The surface that this minibinder covers is a patch of methionine, isoleucine and leucine side chains beside a stretch carrying two aspartates and an arginine. It belongs to a PTS EIIB type-2 domain-containing protein from Paenibacillus.

Target sequence: MRKIIVVCNSGLGTSIMIRMNVEALLKEFGLKAWVEHTDVTSMEAHDADLIIGSSYILDSLDSISGIEMIGLEDLIDRQYLKKMLTESTTFQLWVG

Starting binder, 63 residues: PEEFLRRMARDAHNDITDDKMRRYFEEFNDYLEEVEGDPELRRRAKRDMIMILEEAERTAARQ

This is the structural model for those sequences.
Amino acid sequence: MRKIIVVCNSGLGTSIMIRMNVEALLKEFGLKAWVEHTDVTSMEAHDADLIIGSSYILDSLDSISGIEMIGLEDLIDRQYLKKMLTESTTFQLWVG
Amino acid sequence: PEEFLRRMARDAHNDITDDKMRRYFEEFNDYLEEVEGDPELRRRAKRDMIMILEEAERTAARQ
């Protein structure tokens, strides 16, 4: 099963919104993935296929070899997230 | 109009379930599509949503 980790230290509503927008876009593209959110202190991403989070948070993290990270500047706009996902190499491979 | 933002703001003081949150987010994104050609309306709606989410978090932290 594909796994997406959403990394967000922002408020609970914002992290929920990112997760819900990711899930909505997966459904739009006919894809299935397990979506889990975590904060930076609890992050265990060694088995994630894709990491999504605010660019502020992700810029402070060490890169993880082989796992793409998508840094977001707008955390709540679904169309912005769709643009970022469709430009992702990982996501493009899933869509085919 | 963005009447749903007023409803969400009222709920932010009580407790927003995941189902209500999902509904508000769908209404929010529908509104952003409706006003796609108006950058100022989009900016205002996003600012309002952020303020409401911050209030909802403050309410949740009190529980």

Every structure and every verdict on binding here is computed, and none is measured.

At the start, the binder's second helix lays F25 and F28 across target I16, M17, M20 and I76, while its N29 hydrogen-bonds to target N21 and the backbone of R78. From the third helix, R42 forms a salt bridge with target D77, and K46 with both D74 and D77. All changes are made in the binder, each mutant being built on and compared with the best design so far.

What does M49Y do in the third helix? Predicted affinity increases, and the change is carried forward. The methionine touches only target I76, whereas the tyrosine reaches M17 too, so its broad ring may cover the hydrophobic patch better. Neighbouring contacts also shift: binder N29, for example, trades its hydrogen bond to target N21 for one to the backbone of I76.

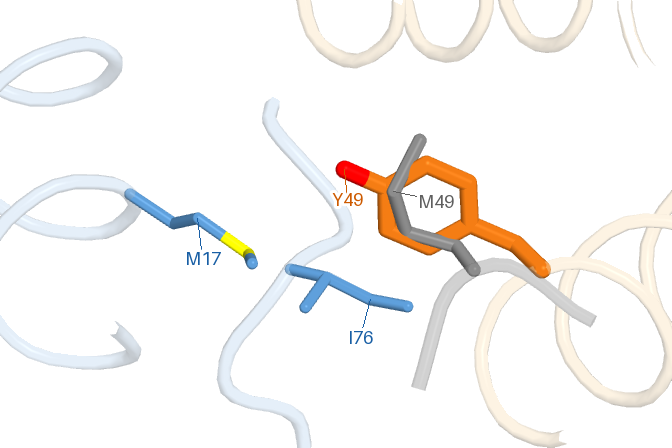
M49Y is shown with target M17 and I76, the old side chain in gray, the new one in orange and the target's residues in blue. In every panel, a dashed line is a polar contact in that particular model; only those that persist from model to model count as bonds in the text.

How does N29Y/E36S/K46D/L53M fare? Predicted binding is far weaker, and the mutant cannot be placed reliably on the target. Binder N29 had bonded to the target backbone, E36 had grazed Q79, and L53 had rested on M17. An aspartate replacing K46 would face target D74 and D77, making repulsion plausible, though no single change can be blamed.

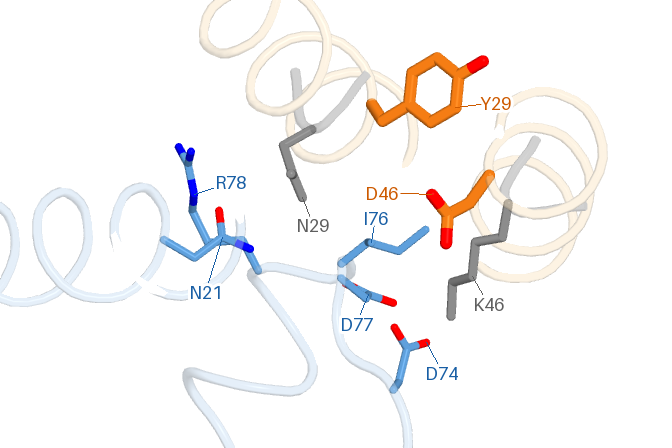
N29Y and K46D are laid onto the earlier design's pose near target D74, I76, D77 and R78.

What about E33F/Y49F/L53R/E57G? The set is predicted to be neutral and is not kept. Binder F49 and R53 both hold on to target M17, but position 49 loses I76 and position 57 loses L12, while F33 only skims Q79, as the glutamate did. New contacts from binder M21 to target M17 and from binder E36 to target Q79 may offset the losses.

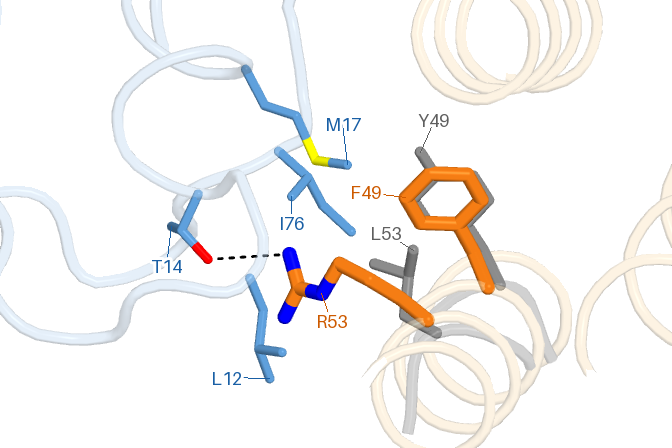
L53R and Y49F appear with target L12, T14, M17 and I76.

What follows from F25L/F28S/N29D/E57I? The result is a large predicted loss, with no dependable binding arrangement. The two binder phenylalanines had together covered target M17, M20, N21 and I76, and E57 had touched L12. Removing both rings probably strips away hydrophobic contact, and aspartate at 29 lacks asparagine's hydrogen-bond donor, but these effects cannot be separated.

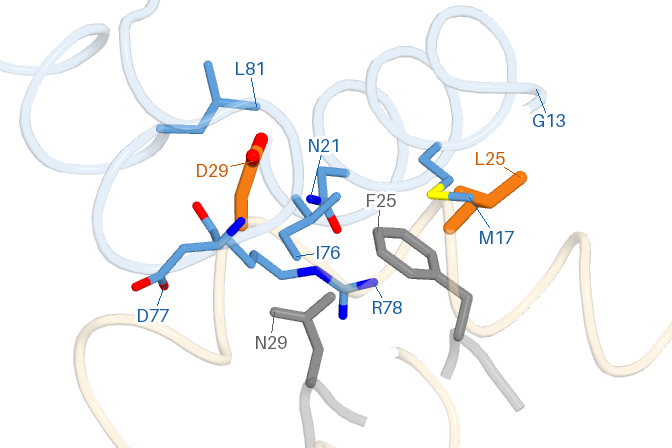
F25L and N29D are superimposed on the earlier pose beside target M17, N21, I76 and R78.

How does the design respond to E26Q/N29H/K46M/L53I? It is predicted to bind far more weakly, and its position on the target becomes uncertain. Binder E26 and L53 had leaned on target M20 and M17. Methionine at 46 cannot form the lysine's salt bridges, and histidine at 29 may fit the target backbone poorly; any of the four changes could contribute.

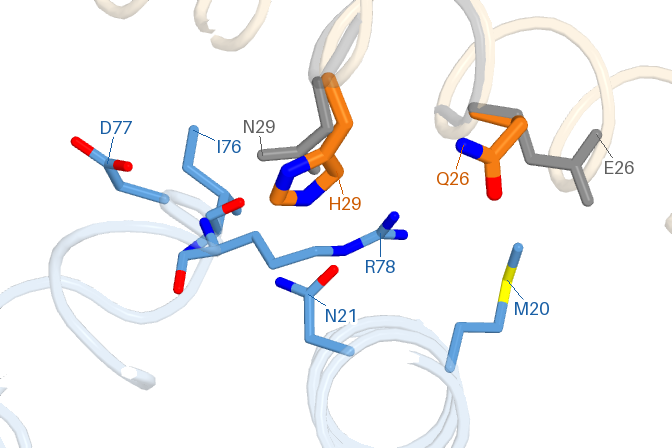
N29H and E26Q are laid onto the earlier pose with target M20, N21, I76 and R78.

What happens with L53Y in the third helix? Predicted affinity is about the same, so leucine stays. The tyrosine preserves the contact with target M17 and adds one with G13. There seems to be room for a larger side chain here, but little reward for filling it.

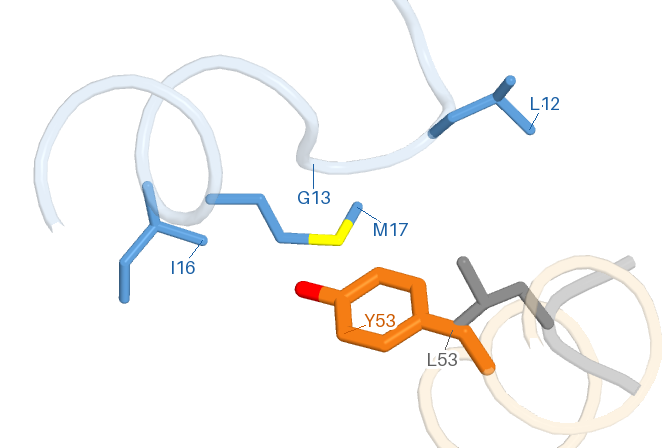
L53Y is shown with target L12, G13, I16 and M17.

And K46I, on the same helix? Predicted affinity decreases sharply, and no trustworthy complex emerges. The lysine had offered a positive charge to target D74 and D77. A short, branched hydrocarbon cannot do that, which suggests that pairing with these aspartates is central to the interface.

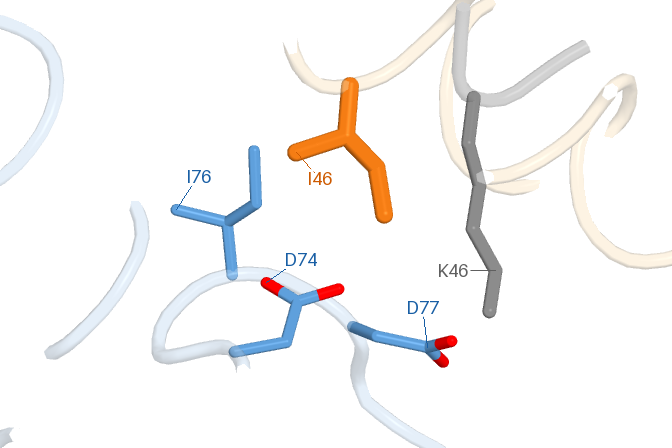
K46I is shown with target D74, I76 and D77.

What comes of R22Q/F25I/L32D/Y49L? This mutant is predicted to be strongly deleterious and finds no well-defined placement. Binder R22 had lain against target I16 and M20, and the rings of F25 and Y49 against M17 and I76. Smaller side chains may leave that patch poorly covered, while L32D would set an acid beside target D77. Either explanation is possible.

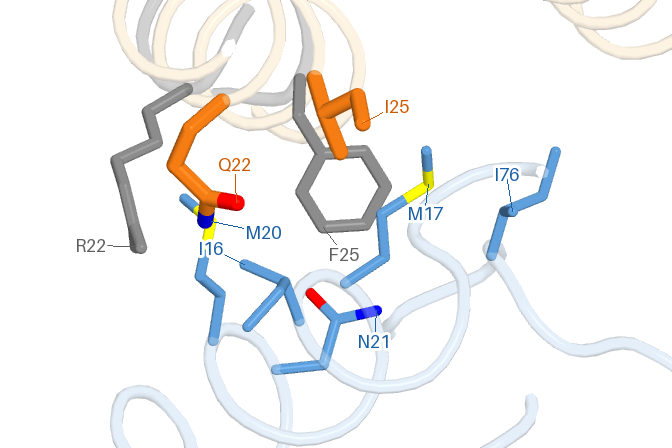
F25I and R22Q are overlaid on the earlier pose near target I16, M17, M20 and I76.

What does L53I do by itself? Predicted binding is weaker. Isoleucine loses the leucine's steady contact with target M17, and a hydrogen bond from binder R42 to target Q79 also disappears. Since tyrosine and arginine both reach M17 in neutral mutants, reach and shape may matter more here than hydrophobicity.

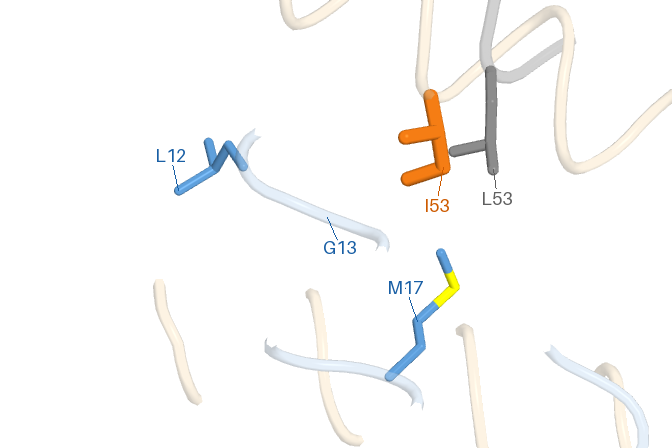
L53I appears with target L12, G13 and M17.

How does N29Q, in the second helix, turn out? It brings a predicted gain and joins M49Y in the best design so far. Like asparagine, glutamine hydrogen-bonds to the backbone of target I76 and R78 and rests against R78; meanwhile binder F25 loses touch with I76. The extra methylene may let the amide sit more comfortably, but the contacts alone do not explain the gain.

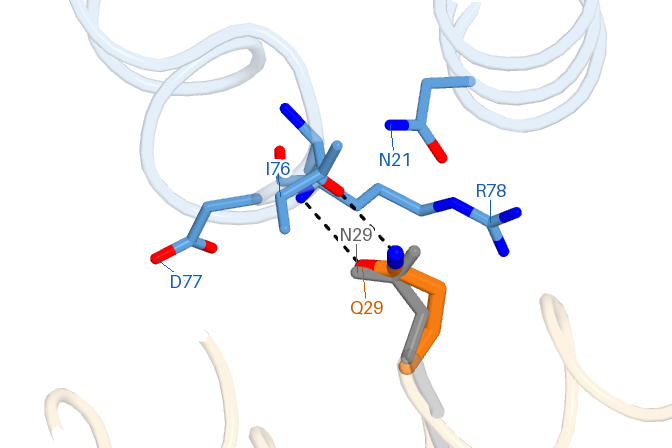
N29Q is shown with target N21, I76, D77 and R78.

What is the effect of L41A in the third helix? It is predicted to be neutral and is left behind. Neither leucine nor alanine makes lasting contact with the target, so trimming this side chain takes nothing directly from the interface.

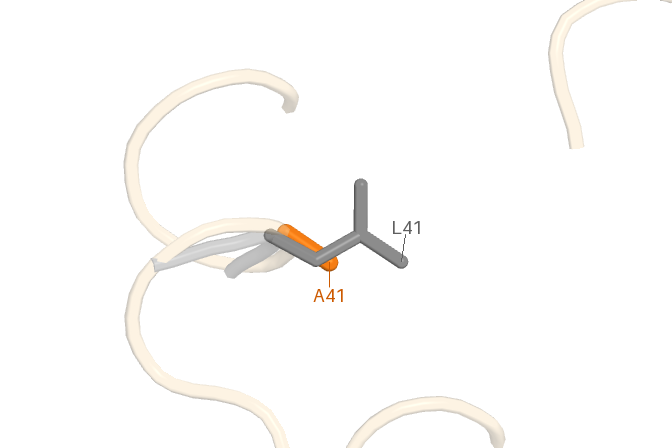
L41A is shown with no target residue close enough to draw.

What about D18E in the second helix? Predicted affinity decreases. The aspartate has no steady partner on the target, while the longer glutamate just brushes I16, and binder F25 regains target I76. These small additions offer no clear reason for the loss.

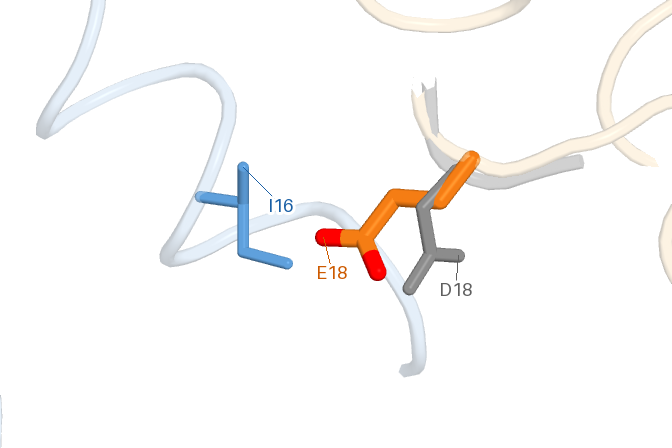
D18E appears beside target I16.

How does N14R, in a binder loop, compare? Predicted binding is essentially unchanged, and asparagine is retained. Neither residue engages the target consistently, so the added positive charge apparently finds no partner there.

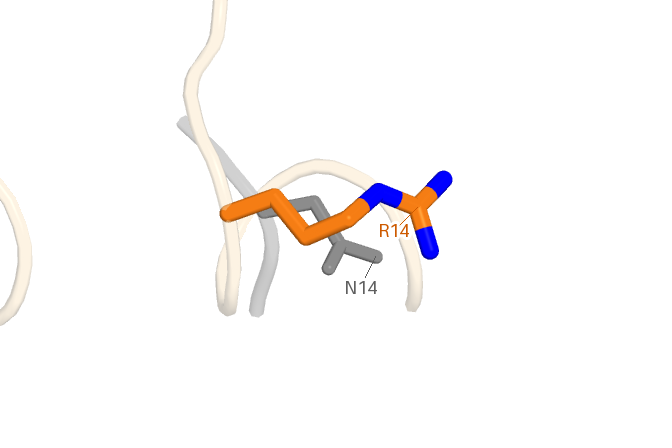
N14R is shown without target residues, none being near enough.

What does Q29F do? It causes a large predicted loss, leaving the binder without a credible docked position. Phenylalanine has no amide with which to bond to the backbone of target I76 and R78. Tyrosine, aspartate and histidine at this position also appear in mutants that fare badly, but this single change makes a more direct case for the amide.

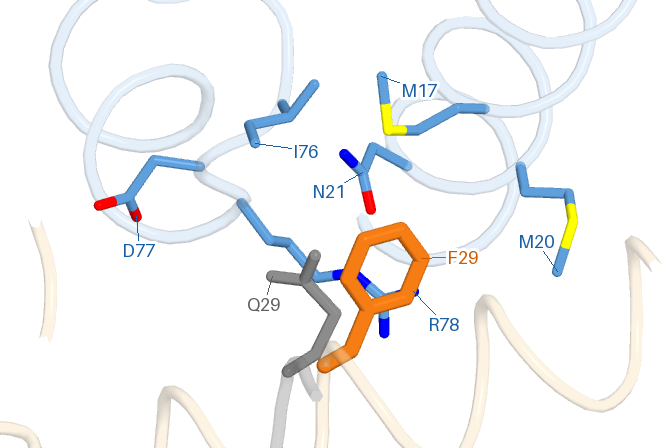
Q29F is shown with target M17, N21, I76 and R78.

What results from R10E/T17S/E27R/E54R, spread over all three helices and a loop? The mutant is predicted to bind more tightly, and all four changes are carried forward. None of the original residues touches the target steadily, and of the new ones only R54 does, lying against L12. Arginine's long aliphatic stem may extend the interface, though the redistributed charges could also help, so the credit belongs to the set.

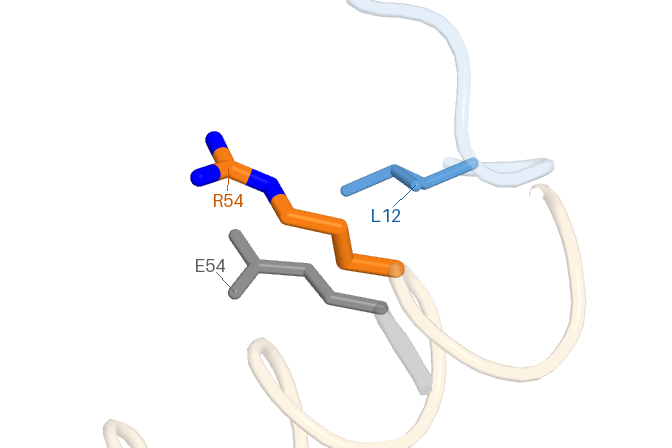
E54R is shown next to target L12.

How does E26D fare in the second helix? Predicted binding is weaker. In the best design so far, the glutamate both forms a salt bridge with target R78 and lies against M20. Aspartate keeps the bridge but loses M20, suggesting that length counts here as well as charge.

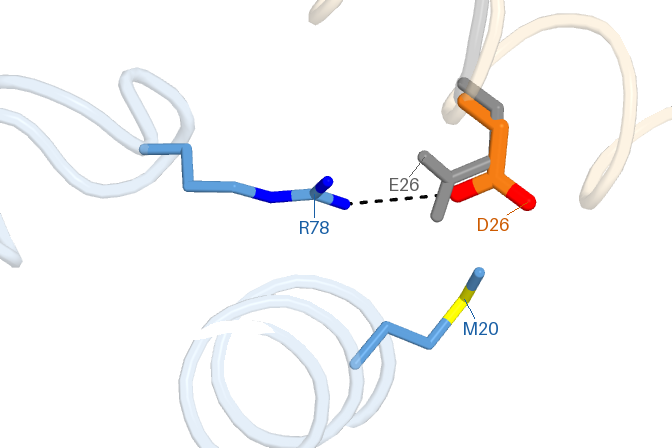
E26D appears with target M20 and R78.

And M21K, earlier in that helix? It is predicted to be deleterious. Neither side chain has a persistent contact with the target, so the interface gives no direct explanation. Replacing a hydrophobic residue with a charged one might disturb the binder's own packing.

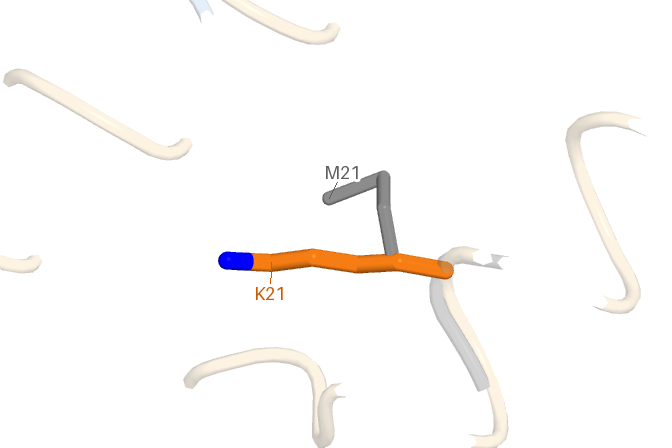
M21K is shown with no target residue within drawing range.

What happens with E36Y, in the loop between the second and third helices? Predicted affinity decreases steeply, and the binding mode is no longer well defined. The glutamate had only glancing contact with target Q79, too little to account for this. An effect on the loop that positions the two helices is conceivable.

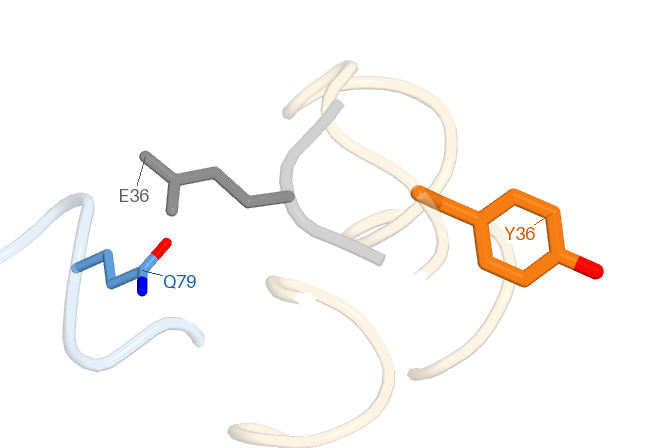
E36Y is laid onto the earlier design's pose near target Q79.

What does K46I do now that the binder around it has changed? Predicted binding is again far weaker. This time the complex can be read: isoleucine maintains contact with target I76, but the salt bridges to D74 and D77 are gone. Hydrophobic contact apparently cannot stand in for the charge.

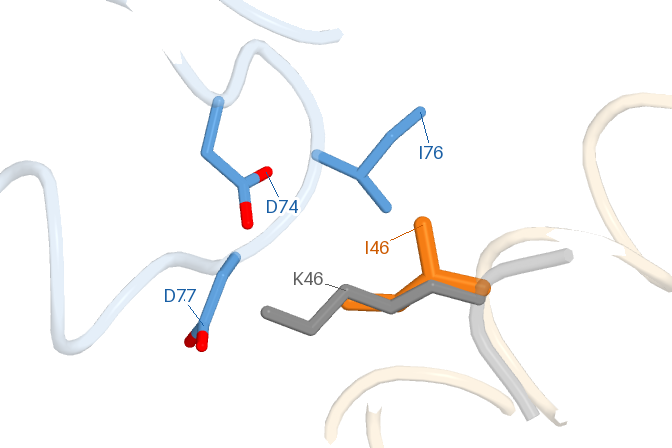
K46I in the later design is shown with target D74, I76 and D77.

The best design overall carries R10E/T17S/E27R/N29Q/M49Y/E54R. It is predicted to bind far more tightly than the starting binder, and its interface is modelled with confidence.

Final sequence: PEEFLRRMAEDAHNDISDDKMRRYFERFQDYLEEVEGDPELRRRAKRDYIMILREAERTAARQ

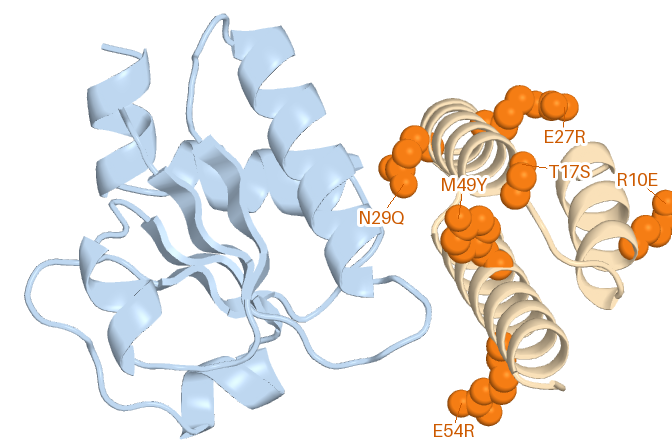
The whole final complex is shown with the target in pale blue, the binder in pale orange and the side chains that differ from the start as orange spheres.

Against this target, the predictions favor a binder that covers the hydrophobic patch while satisfying the polar groups beside it. Aromatic rings at binder positions 25, 28 and 49 cover target M17, M20 and I76, though only tyrosine at 49 is supported by a single change. Position 53 appears to need a side chain that reaches target M17, and together with R54 and E57 it also covers target L12. On the polar side, the predictions favor lysine at 46 facing target D74 and D77, an amide at 29, preferably glutamine, for the backbone of I76 and R78, and glutamate at 26 to span M20 and R78.

They argue against removing the charge at binder position 46, putting a ring at 29, shortening 26 or using isoleucine at 53. Residues with little or no target contact also call for care, since D18E, M21K and especially E36Y each lower predicted affinity.